# Fitting a minibinder to a Bacillaceae tail chaperonin

A protein surface that mixes acidic side chains with oily ones poses an awkward chemical problem. Hydrophobic groups favor burial, while charged groups are costly to pull out of water unless they find a partner. The target here, a tail chaperonin from Bacillaceae (possibly a single domain of it), presents such a surface to a 94-residue helical minibinder. None of these binders has been made or assayed, so all structures and binding effects are predictions.

Target sequence: MAKRFEKEEAFTENAQEETSVVKVGDKFDEDDVSKAEQEIFPGGPTYNELEKWKSMYAGEVYLTEFDEENIFVWRPIKRKEYKDIAKIPNADNFYKEERICEKAVLFPANYGFMQMTNGKAGIPTLLHELVLEKSGFAAKTGAMRLS

Starting binder: SRLESAIKYARELIEFVAGGGVERMPSPEEAAAEIDAMAARIILALNRADRFQLRMSTKSFKRAVRNGGPTEEERERYLAVLRSNLRDLEEQAQ

A model of the two together, with the target as the first chain:
Amino acid sequence: MAKRFEKEEAFTENAQEETSVVKVGDKFDEDDVSKAEQEIFPGGPTYNELEKWKSMYAGEVYLTEFDEENIFVWRPIKRKEYKDIAKIPNADNFYKEERICEKAVLFPANYGFMQMTNGKAGIPTLLHELVLEKSGFAAKTGAMRLS
Amino acid sequence: SRLESAIKYARELIEFVAGGGVERMPSPEEAAAEIDAMAARIILALNRADRFQLRMSTKSFKRAVRNGGPTEEERERYLAVLRSNLRDLEEQAQ
Repeated sequence: MAKRFEKEEAFTENAQEETSVVKVGDKFDEDDVSKAEQEIFPGGPTYNELEKWKSMYAGEVYLTEFDEENIFVWRPIKRKEYKDIAKIPNADNFYKEERICEKAVLFPANYGFMQMTNGKAGIPTLLHELVLEKSGFAAKTGAMRLS
Repeated sequence: SRLESAIKYARELIEFVAGGGVERMPSPEEAAAEIDAMAARIILALNRADRFQLRMSTKSFKRAVRNGGPTEEERERYLAVLRSNLRDLEEQAQ
């Protein structure tokens, strides 16, 4: 019961708990060189790298943890990127899922064929679903809530 | 207050880690439990990214403890996170 709803929307208002999908939205003090060089997790990207990615992708940078060995920082893909993948001839659905992940993933660097093939089989499928959701493929409710 | 509590426990956890408290515990499991208890109080006052960082760093440090460590490098890595948390919390408090 010590965990009550707190009015701490200095973070992301979409995050209510330590979920597997966290929007990296908060800004740290960029003059703090010591913190800028800290890794977000052991072996992970630094705060400085996150700021660079946020700058490159209009703040749409996400972190997802599937388990201790499968932690990703990623961004949504743009329509052109999706179209380029969707039109690949003779590609099955698994190949397209993997190309979507490959395009979206910022960390780990070079997340590609070998990493996906040698890892847990479900990770690329699950991750691509999250990427598509944040890329605008999630079904909207179709209703606009005004409050 | 949550902020005052977080500052208190950040200082205590830093002293525990830097001052050899881990090695004085009867078992790695009891050391891990103490670390978790203190970190839980710190996390409540952190932003989302810093919460994730502390959670993962704590996990990594506990693993080091259970595996017969920590090494000095592992200890210093965890302390850097904790000191950054404390600094940020103290700035909020003034």

Each round makes one substitution in the best design so far and is judged against that design.

## The helical face and the N-terminus

Round 1 changes F to V at position 52, in binder helix 3, and is predicted to weaken binding sharply. The phenylalanine rests against target F41 and L63, whereas the valine variant cannot be placed reliably on the target. Valine is probably too short to fill this hydrophobic patch.

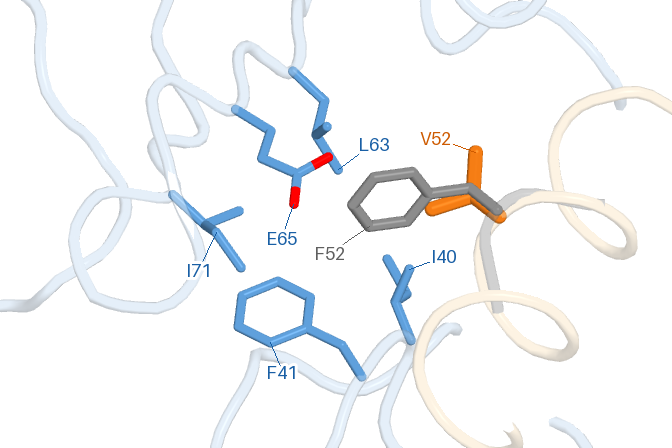
F to V at position 52, laid onto the earlier pose, with the old side chain gray, the new one orange and target I40, F41, L63, E65 and I71 blue. Only one of the repeated predictions is pictured each time, with dashes for its possible hydrogen bonds; the description keeps to bonds found in a majority of the models.

In round 2, A to H at position 80 gives a design predicted to bind far more weakly. The backbone of this helix 4 alanine hydrogen-bonds to target Q38, and with histidine no convincing complex emerges. A bulky ring may prevent that close approach.

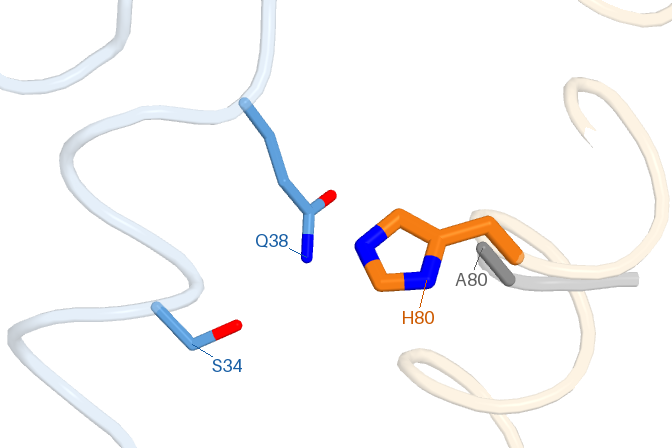
A to H at position 80, beside target S34 and Q38.

Round 3, R to E at position 2, leaves predicted binding about the same. Neither side chain keeps a contact with the target from this spot in helix 1. The binder shifts and its R87 loses a salt bridge to target D32, but the contacts do not explain why that costs so little. The starting design stays.

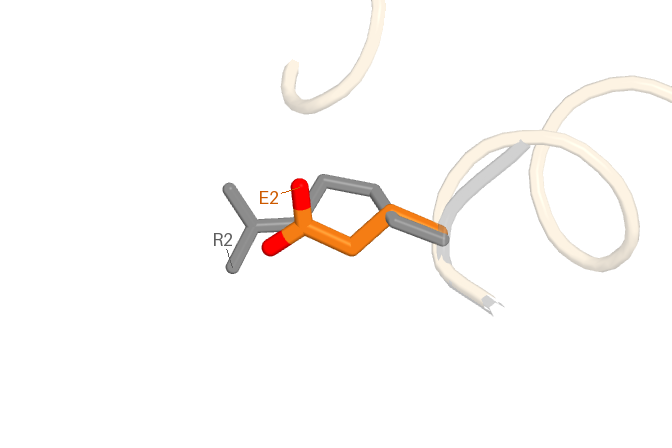
R to E at position 2, with the old binder laid onto the new pose and no target residue near enough to draw.

## The start of helix 3

Round 4 changes R to E at position 48 and is predicted to strengthen binding. The arginine lies against target E17 and hydrogen-bonds to its backbone, while the glutamate has no lasting partner. The binder also moves, parting its S60 from target P42. These losses do not account for the gain, but E48 is carried forward.

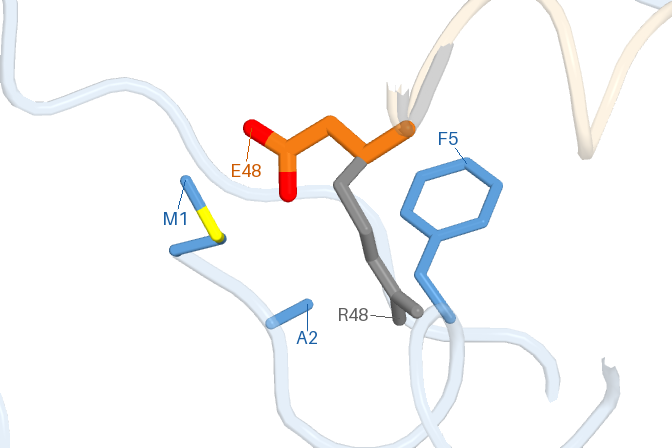
R to E at position 48, with the old binder laid onto the new pose near target M1, A2 and F5.

With D to I at position 50, round 5 is predicted to weaken binding greatly. The aspartate forms a salt bridge with target K35 and a hydrogen bond with target Y47. Isoleucine can do neither, which may be why the variant finds no dependable binding position.

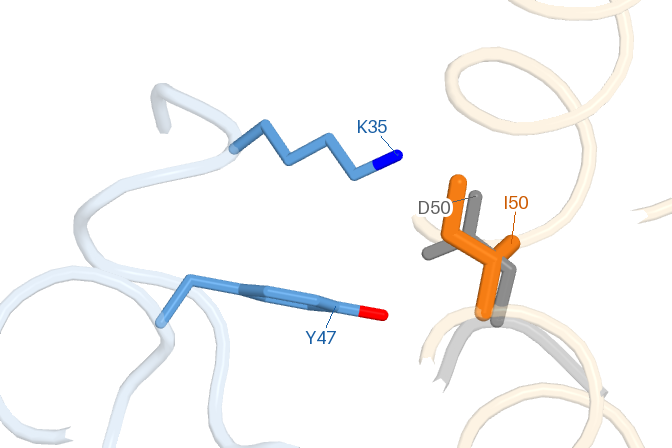
D to I at position 50, laid onto the earlier pose beside target K35 and Y47.

Round 6 makes the substitution E to M at position 48, and the variant is predicted to bind more weakly. Its placement becomes uncertain, although the glutamate has no persistent contact to lose. Negative charge near a helix's N-terminal end often stabilizes it, which could explain why glutamate outperforms both arginine and methionine.

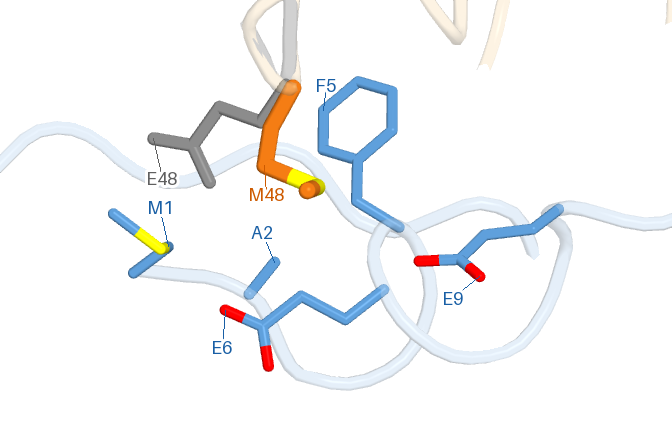
E to M at position 48, laid onto the earlier pose near target M1, A2, F5, E6 and E9.

In round 7, Q to H at position 53 is predicted to weaken binding severely. The glutamine hydrogen-bonds to target Q38, Y47 and the backbone of E39, while nestling against I40 and Y47. Histidine yields no trustworthy complex, perhaps because its rigid ring cannot put donors and acceptors in the same places.

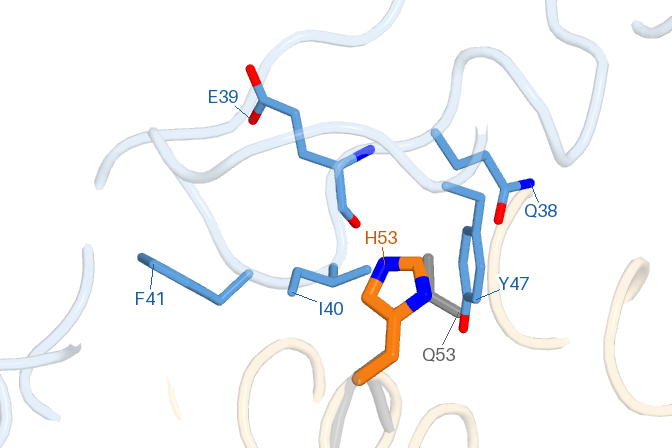
Q to H at position 53, laid onto the earlier pose among target Q38, E39, I40, F41 and Y47.

## Along the target's acidic residues

Round 8 changes E to K at position 91, and the design is predicted to bind much more tightly. Where the glutamate has no stable contact, the lysine reaches from helix 4 to form a salt bridge with target D29. The binder resettles, bringing its N47 against target D26 and its M56 against target E65, though its D88 now sits near the like-charged target D32. Offering a positive charge to this acidic loop probably drives the gain, and K91 is kept.

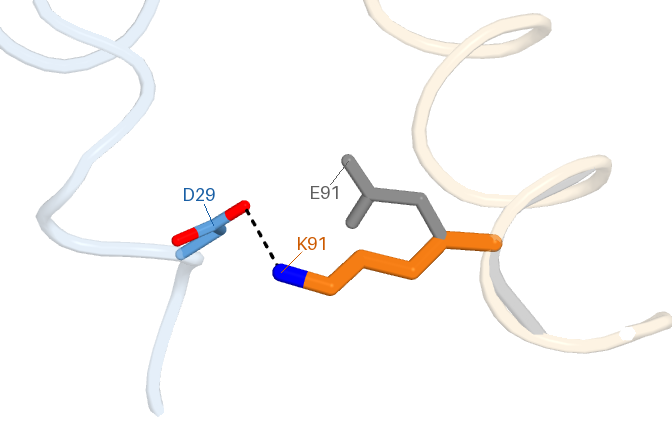
E to K at position 91, with the old binder laid onto the new pose beside target D29.

For round 9, R to L at position 55, the prediction is much weaker binding. The arginine pairs with target E65 and leans on target Q16, while leucine holds on to neither. The binder shifts and its N47 leaves target D26. This helix 3 position seems to need both reach and positive charge.

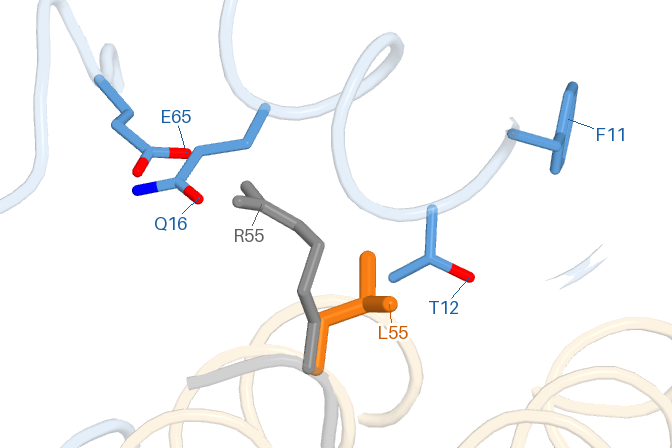
R to L at position 55, with target F11, T12, Q16 and E65.

Round 10, N to Q at position 47, is predicted to weaken binding. In the loop before helix 3, asparagine sits against target D26, but glutamine only grazes it. Binder M56 and K59 also lose their packing against target E65 and E68, respectively. Since the amide is retained, the extra length is the likely cause of the shifted fit.

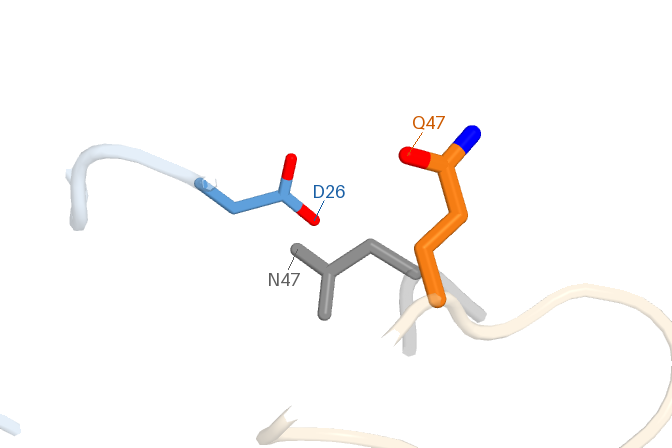
N to Q at position 47, next to target D26.

Changing K to L at position 91 in round 11 produces a variant predicted to bind more weakly. The salt bridge to target D29 disappears, leucine finds no replacement, and binder M56 slips off target E65. Lysine thus beats both an acidic and a neutral residue, suggesting that its charge contributes beyond simply removing repulsion.

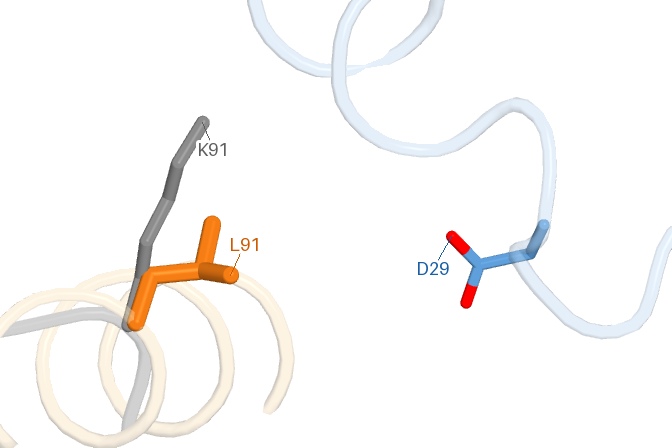
K to L at position 91, next to target D29.

Round 12 takes R to Q at position 87 and is predicted to weaken binding by a wide margin. A helical turn from K91, the arginine makes a salt bridge with target D32 and a hydrogen bond with target S34. Glutamine merely brushes D32, and binder N47 loses its contact with target D26. Polarity without charge appears insufficient here.

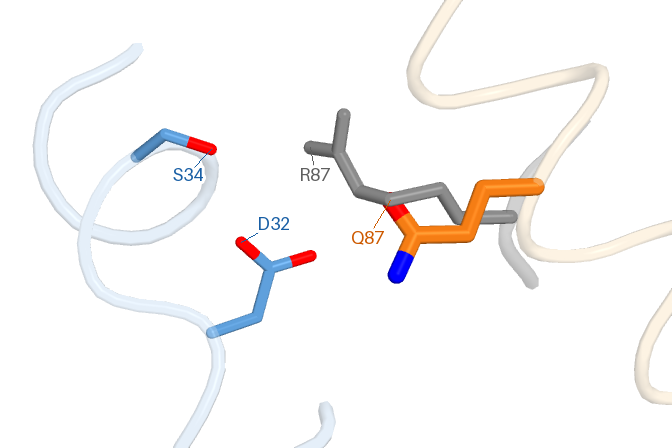
R to Q at position 87, with target D32 and S34.

## The packing face of helix 3

In round 13, the design with Q to V at position 53 is predicted to bind far more weakly. Valine cannot supply glutamine's hydrogen bonds to target Q38, E39 and Y47, and the complex is no longer well defined. Together with the histidine result, this points to a need for glutamine's particular length and amide geometry.

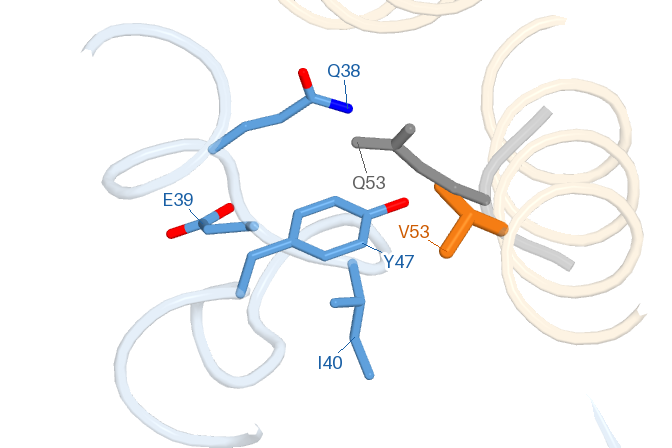
Q to V at position 53, among target Q38, E39, I40 and Y47.

Round 14, A to V at position 49, is predicted to strengthen binding. Alanine only skims target V22, I40 and Y47, whereas valine settles against V24 and Y47, plausibly filling spare hydrophobic space. Binder E48 now meets target V22 and binder S84 meets target K35, although binder M56 and K59 give up packing against target E65 and E68. V49 joins the best design so far.

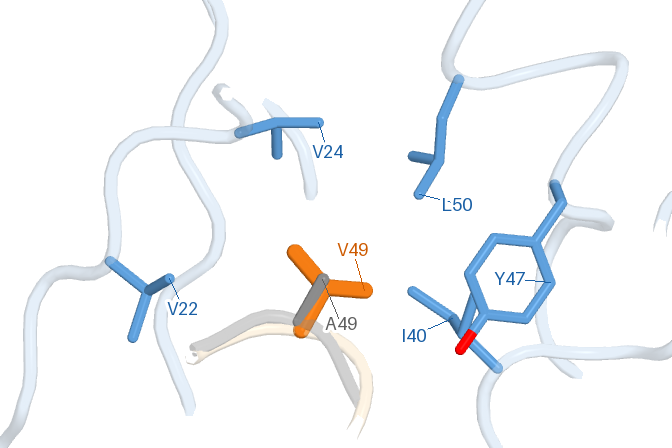
A to V at position 49, among target V22, V24, I40, Y47 and L50.

Round 15 changes M to L at position 56, with weaker binding predicted. Both side chains touch target F41, but with leucine, binder F52 loses its own contact with that ring. Binder E48 also leaves target V22, while binder K59 regains target E68. The branched leucine may share this space less easily than flexible methionine.

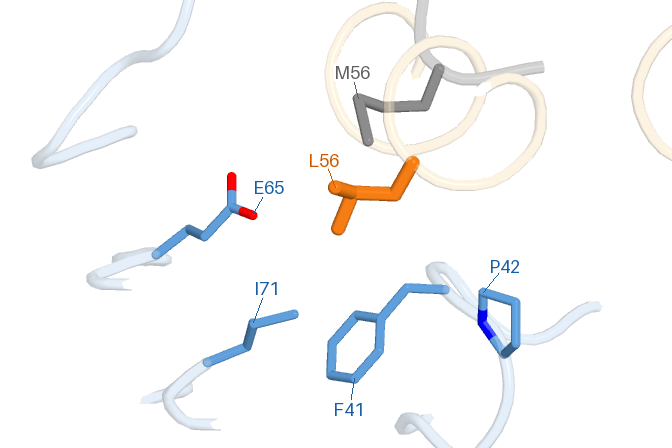
M to L at position 56, with target F41, P42, E65 and I71.

## Beside the target's N-terminal segment

In round 16, K to Y at position 62 leaves predicted binding essentially unchanged. This helix 3 lysine scarcely reaches target T12, and tyrosine makes only glancing contact with target E8, which suggests a peripheral position. Binder K59 picks up target T12, but the substitution is not kept.

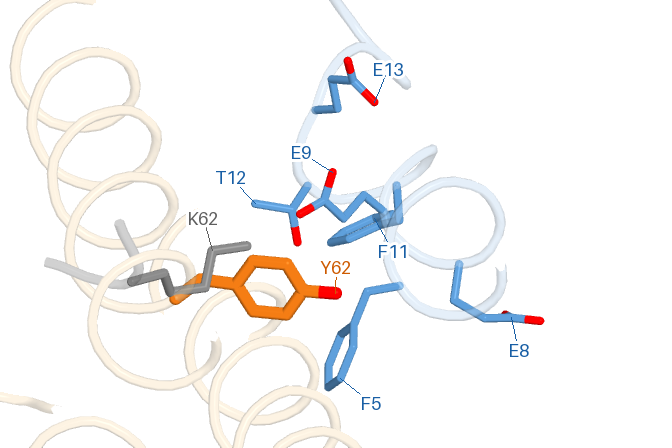
K to Y at position 62, near target F5, E8, E9, F11, T12 and E13.

Round 17 changes I to V at position 43, in helix 2, and the variant is predicted to bind about as tightly. Isoleucine lies against target F11 and the shorter valine loses that contact, so it apparently contributes little. I43 stays.

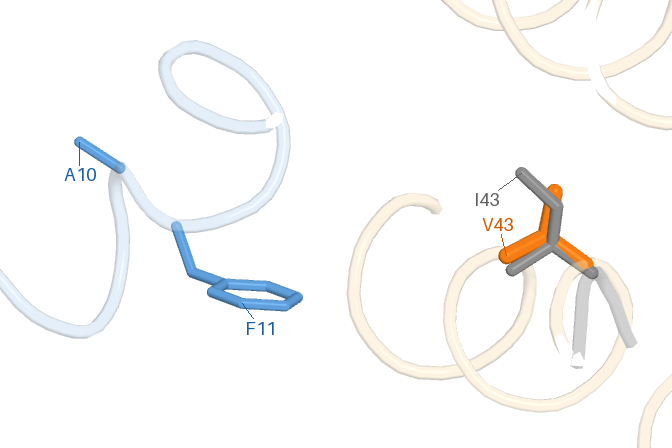
I to V at position 43, beside target A10 and F11.

## The interface as a whole

The best design overall combines R to E at position 48, A to V at position 49 and E to K at position 91. It is predicted to bind far more tightly than the start, with a confidently modelled interface.

Final binder: SRLESAIKYARELIEFVAGGGVERMPSPEEAAAEIDAMAARIILALNEVDRFQLRMSTKSFKRAVRNGGPTEEERERYLAVLRSNLRDLEKQAQ

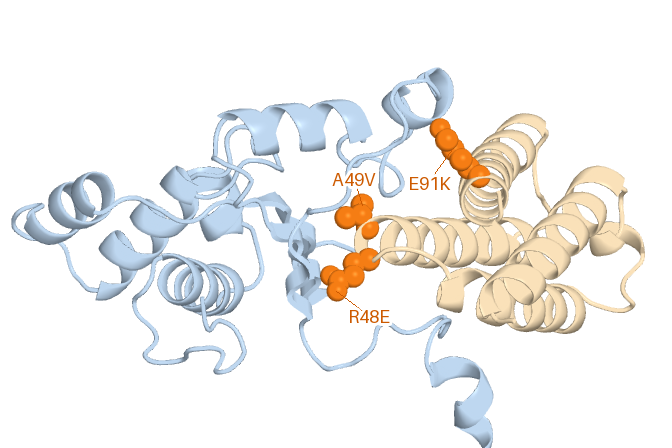
The whole final complex, with the target pale blue, the binder pale orange and side chains that differ from the start as orange spheres.

The predictions favor a binder whose helix 3 fits the target's hydrophobic surface closely: an aromatic F52 against target F41 and L63, a flexible M56 beside it, and a compact V49 against target V24 and Y47. That packing needs specific polar support, with binder D50 pairing with target K35 and Y47, and binder Q53 hydrogen-bonding to target Q38, E39 and Y47. Around this center, they favor long, positive side chains at binder positions 55, 87 and 91, facing target E65, D32 and D29, respectively.

Positive charge is not favored everywhere, since position 48 does best with glutamate among the residues tried. Positions 2, 43 and 62 tolerate the substitutions made there. The changes to avoid, by these predictions, are adding bulk at position 80, lengthening N47, shrinking F52, branching M56, replacing the amide of Q53, and putting neutral residues at positions 50, 55, 87 or 91.